Antibody Fv variants against the nucleoid-associated protein DSM19430T_32540

The target was DSM19430T_32540, a bacterial nucleoid-associated protein. Its site combined a helical face, the neighbouring strands and a glycine-rich loop.

Target sequence: MRGMNDMLRQAQQMQRKMTELQDQLGTRTVEATSGGGMVAVVCNGKQDILSIKIDPAAVDPSDVDMLQDLVLTAINEAIRQSKAMVEKEMGAITGGMKIPGLF

Starting Fv: VH: QVQLVQSGAEVKKPGASVKVSCKGSGYTFDDHNLHWVRQAPGQRLEWIGEIVVGVRRTYYNQKFKGRVTLTVDISASTAYMELSSLRSEDTAVYYCARIGMSESGDEFFDVWGQGTLVTVSS VL: DVVMTQSPLSLPVTPGEPASISCRSSQSLVNIQGLSTLNWYLQKPGQSPQLLIYGASNRESGVPDRFSGSGSGTDFTLKISRVEAEDVGVYYCMQKRQLPLTFGQGTKVEIK

The two are predicted to dock like this:
């Protein structure tokens, strides 16, 4: 018969694995591009933007709105991919169970 | 195995519209940008546009702006290209192609759909 | 627009002989990372294009080592050291330096 102590022990082990994952997220990266690769953004698993590379071919002083759109698109895609990567890694650790505090 | 499978051939009259589908399988559909490229009989490949699938942002070749719309249904793993106000010179094979990336950041079309022949005739 | 120019446009080759295809761009294809944004595709008869070479000189996985790419800046070359029957088709260079993406005219390689 499973007792409350067994469930608590399992929750504590899972919390340790999640803390280890969080410590490793800074080294996991994703890269996203926009405009056929003219803007590239690298983001880590903590959603820190590590680099933005803008090709001069994307820069037209008469159309700053396009440049801003290209950069924003690549940043948002990189953040989306970072969240997906972390969710996949969390799913592998938890067997599909959601962990409070990581949303 | 990664695949892009497109809808079947279409015959259209001038002035009509066509919508070509491209279904991806074997990969996470919204993790890769998609491009559309066409090839008229005996002609070079011609770039139509790009969709950043995850955020649904599009960029078009100016030649087609105003006539082409790229969309996606992520839940169905399917991209669409719609071309309106068709003319005889739009007769071509239309391809979807997925962006792959090397470790050094090179981008390339690593997977292509089989192509969809669109014929525009009176 | 970046103009891509291939030569020759038609290349009949005897099996076992080498083939060489030139591609020139109207402006440099080197990006700010120092990468050559030039890719080569082969379209075999009745098929969609397939990637051969990316970054001017890197073979895609599964591409035979008889294919090699070289060049930088505006001048690029694809070489086939010994042409085989399965190599027939149209070869395209494509630039990915800026939008719109543009292709060369194609070089039709066929067996004599």
């Amino acid at each position: 018969m499973r007792g409350m102590n067994d469930m608590l022990r399992q929750a504590q082990q899972m919390q340790r694995k999640m803390t280890e994952l969080q410590d490793q997220l800074g080294t996991r990266t994703v890269e996203a591009t926009s405009g056929g690769g003219m803007v590239a953004v690298v983001c880590n698993g903590k959603q820190d933007i590590l680099s933005i590379k803008i090709d001069p071919a994307a820069v037209d002083p008469s159309d700053v709105d396009m440049l801003q759109d290209l950069v924003l698109t690549a940043i948002n895609e990189a953040i989306r991919q970072s969240k997906a990567m972390v969710e996949k890694e969390m799913g592998a650790i938890t067997g599909g169970m959601k962990i409070p505090g990581l949303f | 195995q990664v695949q892009l499978v497109q809808s079947g051939a279409e015959v259209k009259k001038p002035g009509a519209s066509v919508k070509v589908s491209c279904k991806g399988s074997g990969y996470t559909f919204d993790d890769h940008n998609l491009h559309w490229v066409r090839q008229a009989p005996g002609q070079r490949l011609e770039w139509i546009g790009e969709i950043v699938v995850g955020v649904r942002r599009t960029y078009y070749n100016q030649k087609f702006k105003g006539r082409v719309t790229l969309t996606v249904d992520i839940s169905a793993s399917t991209a669409y290209m719609e071309l309106s106000s068709l003319r005889s010179e739009d007769t071509a094979v239309y391809y979807c192609a997925r962006i792959g990336m090397s470790e050094s950041g090179d981008e390339f079309f690593d997977v292509w759909g089989q192509g969809t022949l669109v014929t525009v005739s009176s | 627009d970046v103009v891509m120019t291939q030569s020759p446009l038609s290349l009949p080759v005897t099996p076992g002989e080498p083939a060489s295809i030139s591609c020139r761009s109207s402006q440099s294809l080197v990006n700010i990372q120092g990468l050559s944004t030039l890719n080569w595709y082969l379209q075999k008869p009745g098929q969609s294009p397939q990637l051969l070479i990316y970054g001017a000189s890197n073979r895609e996985s599964g591409v035979p080592d008889r294919f090699s790419g070289s060049g930088s800046g505006t001048d690029f070359t694809l070489k086939i050291s010994r042409v085989e029957a399965e190599d027939v088709g149209v070869y395209y260079c494509m630039q990915k330096r800026q939008l719109p993406l543009t292709f060369g005219q194609g070089t039709k390689v066929e067996i004599k």

All structures and binding outcomes here were computed, and none was measured. Residues were numbered sequentially along each chain, without an antibody numbering scheme. Binder residues are marked VH or VL, and all others belong to the target. Each round was compared with the parent sequence, meaning the best design up to that point.

In round 1, the edit of T to R at VL position 37 seemed to help predicted binding. This CDR-L1 threonine had made no steady contact with the target, whereas the arginine just reached G37 in the glycine-rich loop. A longer side chain may have suited the gap beside the loop, although so faint a contact did not fully explain the gain. The edit was carried forward.

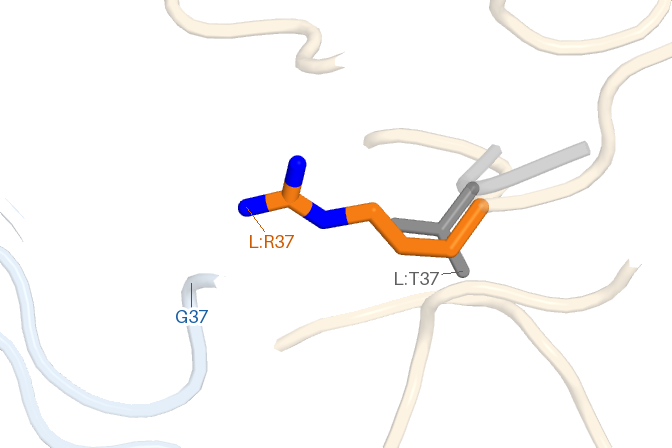
T to R at VL position 37 beside target G37, with the old side chain in gray, the new one in orange and the target in blue. Each close-up shows one of several predicted models, with close polar atoms joined by dashes; a bond that most other predictions lack is treated as absent in the text.

Round 2, N to S at VH position 33, was predicted to be strongly unfavorable. The CDR-H1 asparagine had hydrogen-bonded to both the backbone and the side chain of target T33, and with serine the Fv could not be placed reliably on the target. Serine may have been too small to fill this spot or support the loop, so the lost bonds were not necessarily the cause. The parent sequence was retained.

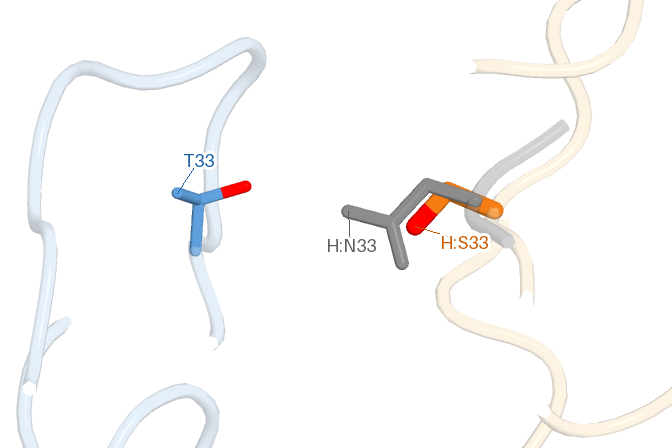
N to S at VH position 33, shown with target T33.

In round 3, G to R at VH position 54 gave a predicted binding strength far below that of the parent sequence. The glycine, in CDR-H2, had lain just against target E77 and R80, and the variant had no dependable bound arrangement. A bulky, positive side chain probably found little room so near the helix and R80, and the loop may also have needed glycine's backbone freedom. The edit was dropped.

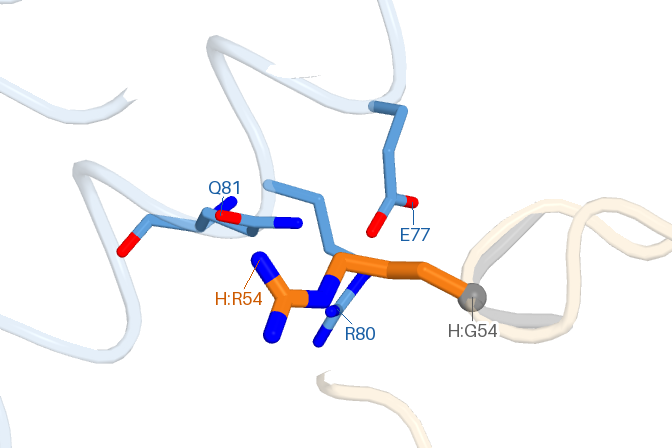
G to R at VH position 54, overlaid on the parent complex with target E77, R80 and Q81.

With D to E at VH position 30 in round 4, the Fv was expected to bind more avidly. The CDR-H1 aspartate had rested against target R80, making a backbone hydrogen bond and a salt bridge. Glutamate, with the same charge and one more methylene, kept the packing and the backbone bond but lost the salt bridge. The contacts therefore did not account for the improvement. This variant became the parent sequence.

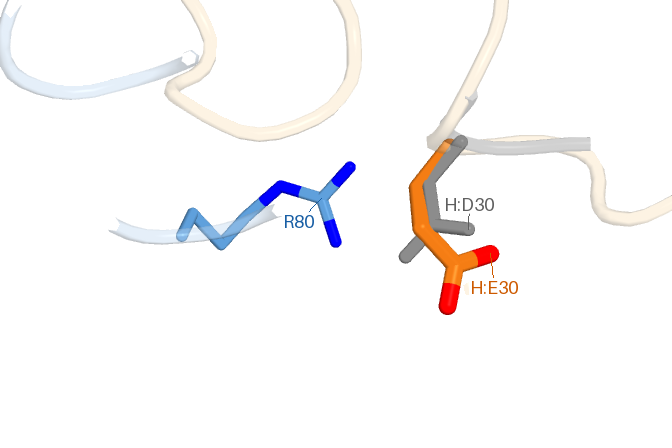
D to E at VH position 30, shown with target R80.

Round 5 combined V to H at VH position 52, G to V at VH position 54 and R to Y at VH position 57, which seemed to hurt predicted binding badly. Within CDR-H2, the valine had nestled against target S34, T73 and E77, the glycine had skimmed E77 and R80, and the arginine had lain along T73 and formed a salt bridge with D69. No convincing complex emerged. Crowding and the loss of a charge pair were both plausible causes, but the edits could not be separated, and none was kept.

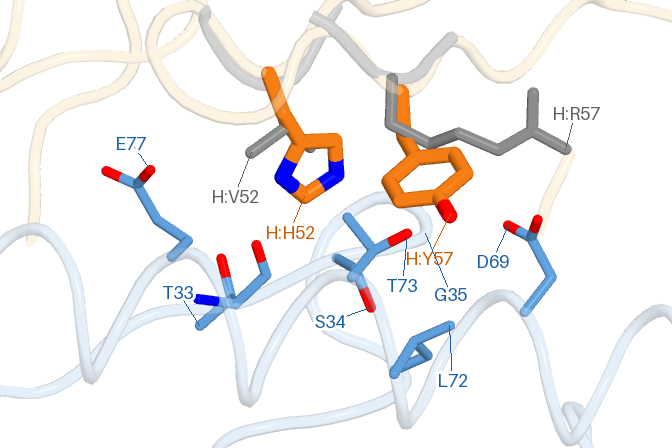
R to Y at VH position 57 and V to H at VH position 52, overlaid on the parent complex with target T33, S34, G35, D69, T73 and E77.

Round 6 made three VL edits, R to Y at position 37, K to N at position 96 and Q to S at position 98, and the prediction was very unfavorable. The arginine had brushed target G36 and G37, while in CDR-L3 the lysine had hydrogen-bonded to the G36 backbone and the glutamine had leaned on A57. The variant's position on the target was uncertain. Altering all three may have disturbed the fit around the glycine-rich loop. The parent sequence stood.

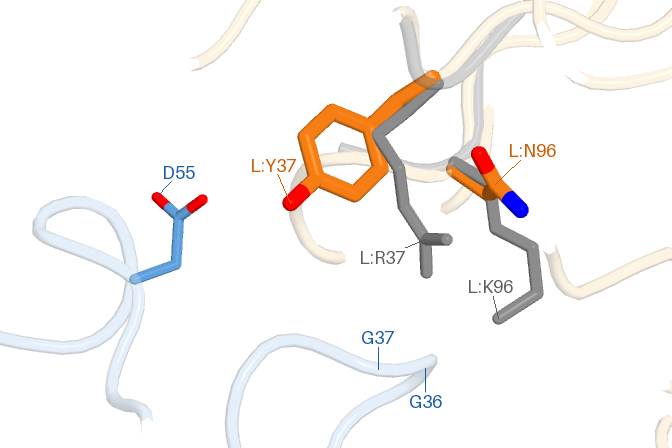
R to Y at VL position 37 and K to N at VL position 96, overlaid on the parent complex with target G36, G37 and D55.

For R to W at VH position 57 in round 7, computed binding strength was much lower than for the parent sequence. The arginine had packed against target D69 and T73 and paired with the D69 carboxylate, and the tryptophan variant could not be positioned with confidence. This single edit suggested that the acidic spot on the helix suited a flexible, positive side chain better than a broad, neutral ring. It was not adopted.

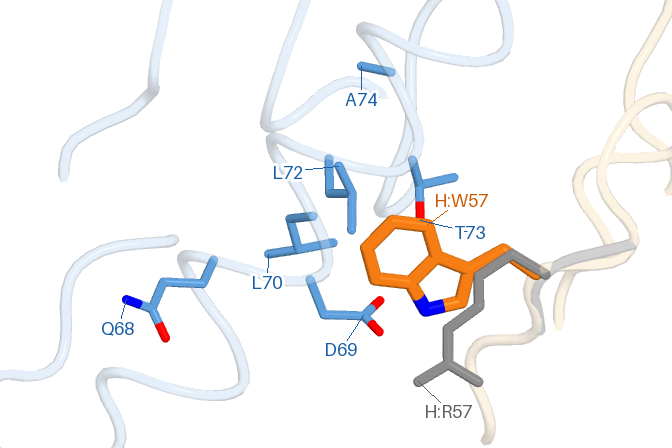
R to W at VH position 57, overlaid on the parent complex with target Q68, D69, L70, L72, T73 and A74.

With N to D at VL position 31 in round 8, the Fv was predicted to bind about as before. Both side chains at this CDR-L1 position only grazed target D55, and nearby VL Q33 picked up packing against target K53. The new negative charge was perhaps too peripheral for repulsion from D55 to matter. The parent sequence stayed unchanged.

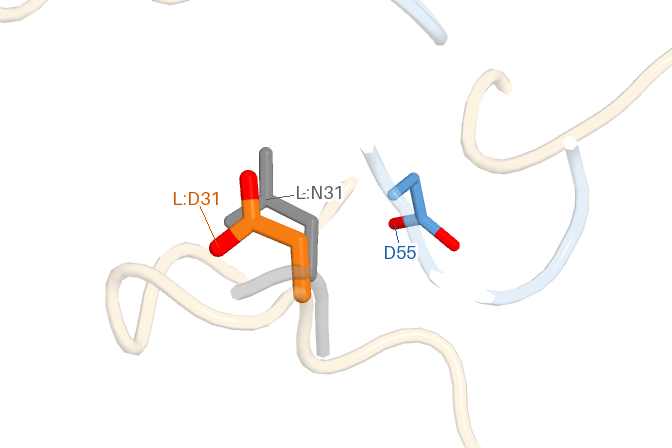
N to D at VL position 31, shown with target D55.

In round 9, E to K at VH position 30, D to I at VH position 31 and N to D at VL position 31 together seemed to do great harm to modelled binding. VH E30 had packed against target R80, and VH D31 had formed a salt bridge with it despite lying close to the like-charged E77. No reliable binding mode remained. Since the VL edit alone had made little difference, the likelier cause was replacing the acidic pair beside R80 with a positive and a nonpolar residue. The set was discarded.

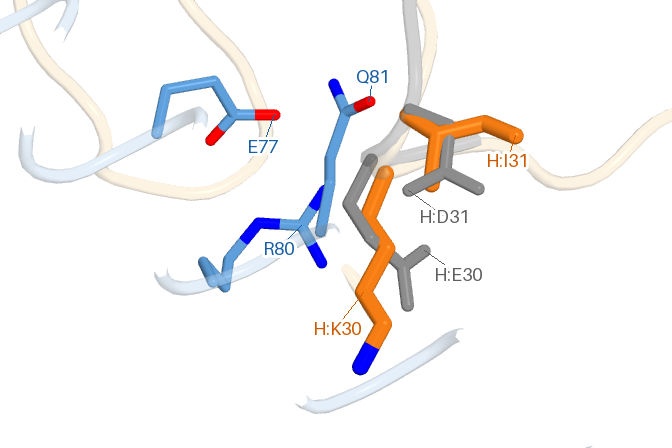
D to I at VH position 31 and E to K at VH position 30, overlaid on the parent complex with target E77, R80 and Q81.

Round 10 made three VH edits, N to L at position 33, Y to K at position 59 and E to L at position 107, and was computed to be highly unfavorable. The asparagine and the CDR-H3 glutamate had both hydrogen-bonded to target T33. The CDR-H2 tyrosine had packed against M66 and L70 while hydrogen-bonding to D69 and T73, a double role suited to a ring with a hydroxyl. The variant bound in a different arrangement, with VH L107 against target E20, Q24 and T94, VH K59 grazing T29, and VH L33 grazing R28, A92 and I93. The shift could not be assigned to any one edit, and the parent sequence was kept.

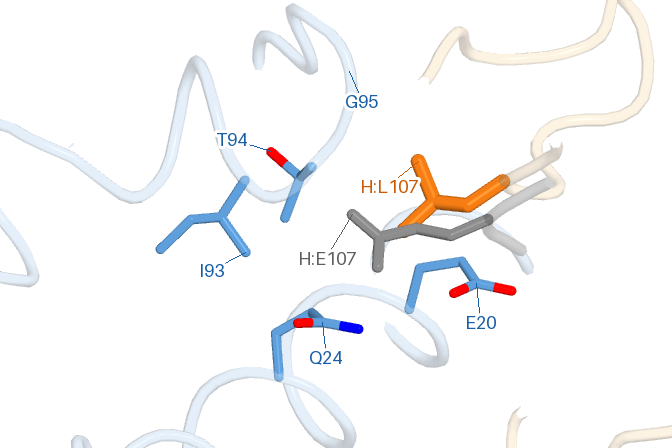
E to L at VH position 107, with the two binders overlaid beside target E20, Q24, I93, T94 and G95.

In round 11, E to R at VH position 30, N to L at VH position 33 and R to V at VL position 97 left predicted binding strength far below the parent's. The original residues had engaged target R80, T33 and D55 respectively, the last through a salt bridge from CDR-L3. The new contacts could not be established. Possible costs included a positive charge facing R80, a poor fit for leucine beside T33 and the loss of a partner for D55. None of these edits went forward.

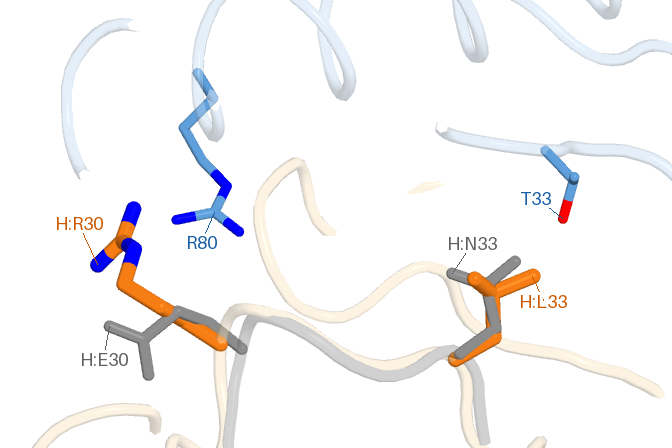
E to R at VH position 30 and N to L at VH position 33, overlaid on the parent complex with target T33 and R80.

With D to P at VH position 31, I to T at VL position 32 and R to N at VL position 97 in round 12, the Fv was expected to bind much less avidly. The aspartate and arginine had formed salt bridges with target R80 and D55, and the isoleucine had lightly touched I54, D55 and P56. The variant had no well-defined placement. Losing charge pairs on both chains may have been responsible, and proline could also have distorted CDR-H1. The parent sequence remained.

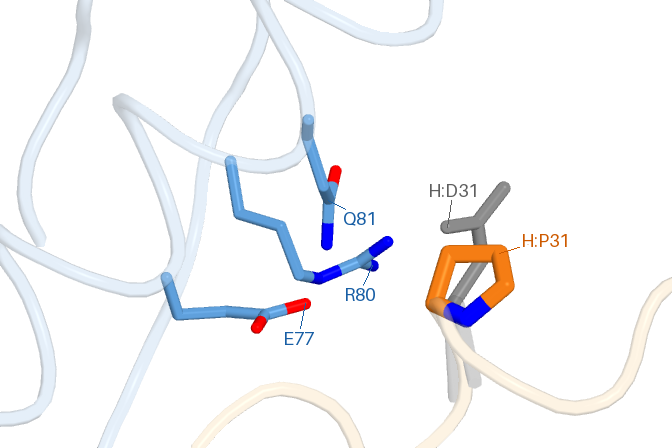
D to P at VH position 31, overlaid on the parent complex with target E77, R80 and Q81.

In round 13, N to Y at VH position 33, R to K at VH position 57 and K to M at VL position 96 seemed to hurt predicted binding. The tyrosine kept a hydrogen bond to the backbone of target T33 and packed against T33 and E77, but lacked asparagine's bond to the T33 side chain. VH K57 preserved the D69 salt bridge. The methionine gave up a hydrogen bond to the G36 backbone, while VL R37 gained one. VH E50 also lost its hydrogen bond and packing with G35, hinting at a poorer fit on the loop, though no edit could be singled out. The set was left behind.

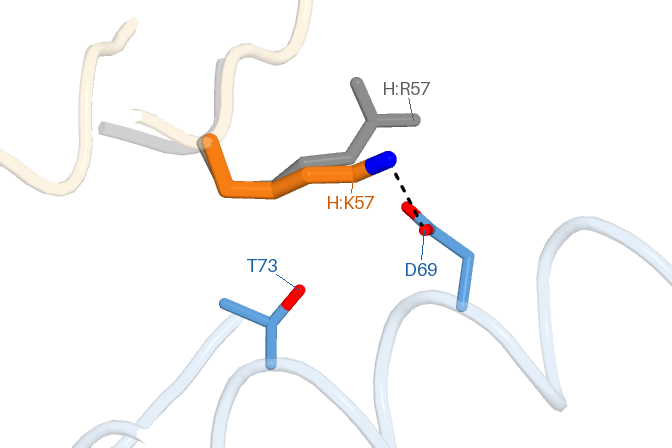
R to K at VH position 57, shown with target D69 and T73.

Round 14 brought together I to Q at VH position 99, E to L at VH position 107 and K to M at VL position 96, and the prediction was favorable. In CDR-H3, the isoleucine had lacked a steady contact, whereas glutamine hydrogen-bonded to target T33. Leucine lost glutamate's hydrogen bond to T33 but kept the packing, and methionine only brushed G36, where lysine had bonded to the backbone. VH Y59 added a bond to the D69 backbone and packing against T73, VL I32 settled against I54, and VH R57 lost its packing with D69 but kept the salt bridge. Neutral partners may have suited T33 by avoiding the cost of burying a charge, but no edit was tested alone. All three entered the parent sequence.

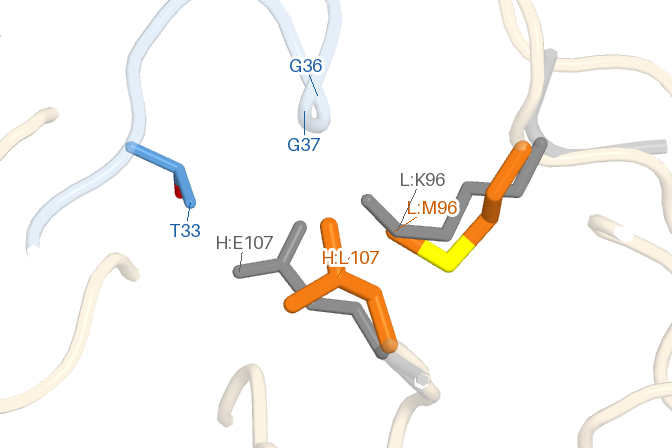
E to L at VH position 107 and K to M at VL position 96, shown with target T33, G36 and G37.

For N to T at VH position 33 in round 15, predicted binding strength was roughly level with the parent sequence. The threonine lost asparagine's hydrogen bonds to target T33 and scarcely reached it, and VH V52 lost its packing with S34. Those bonds thus appeared dispensable here, perhaps because VH Q99 also engaged T33, or because threonine filled the space better than serine had. The asparagine was kept.

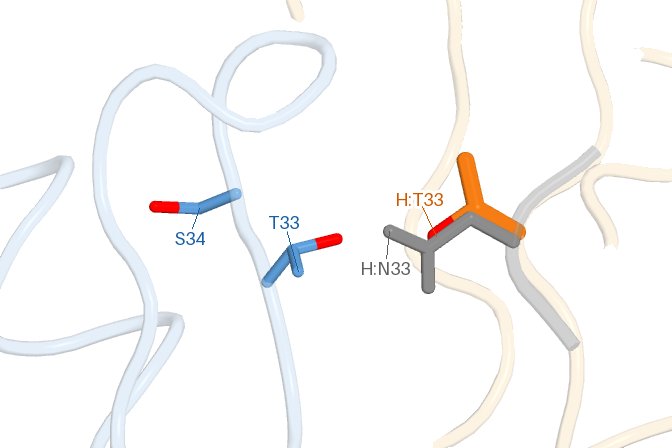
N to T at VH position 33, shown with target T33 and S34.

The best design overall came from round 14 and was predicted to bind far better than the starting Fv, in a confidently modelled complex. It carried D to E at position 30, I to Q at position 99 and E to L at position 107 in VH, with T to R at position 37 and K to M at position 96 in VL.

Final Fv: VH: QVQLVQSGAEVKKPGASVKVSCKGSGYTFEDHNLHWVRQAPGQRLEWIGEIVVGVRRTYYNQKFKGRVTLTVDISASTAYMELSSLRSEDTAVYYCARQGMSESGDLFFDVWGQGTLVTVSS VL: DVVMTQSPLSLPVTPGEPASISCRSSQSLVNIQGLSRLNWYLQKPGQSPQLLIYGASNRESGVPDRFSGSGSGTDFTLKISRVEAEDVGVYYCMQMRQLPLTFGQGTKVEIK

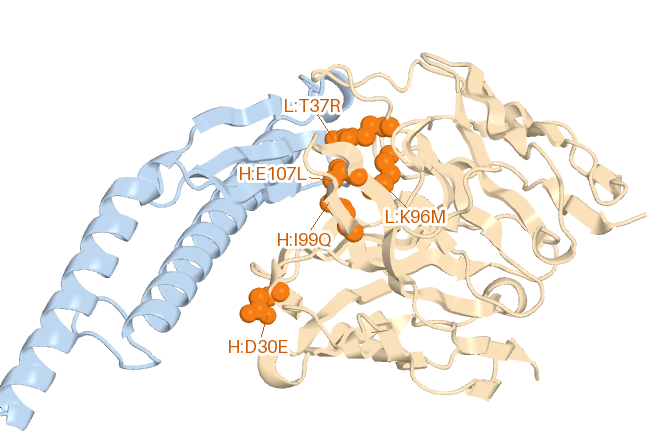
The whole final complex, with the target in pale blue, the Fv in pale orange and the side chains that differ from the start as orange spheres.

Overall, the predictions favored complementary charges around the site: acidic residues at VH 30 and 31 beside target R80, arginine at VH 57 for D69, and arginine at VL 97 for D55. The helical face was covered by compact valines at VH 52 and 55 and by VH Y59, which supplied both packing and hydrogen bonds. At target T33, the preferred combination was asparagine or threonine at VH 33, a neutral amide at VH 99 and leucine at VH 107. The glycine-rich loop was met by VH E50, which bonded to its backbone, and by nonpolar VL L99, with arginine preferred to threonine at VL 37. The predictions argued against serine at VH 33, arginine in place of VH G54 and tryptophan at VH 57, and against combinations that removed VH Y59 or the charged partners of R80 and D55.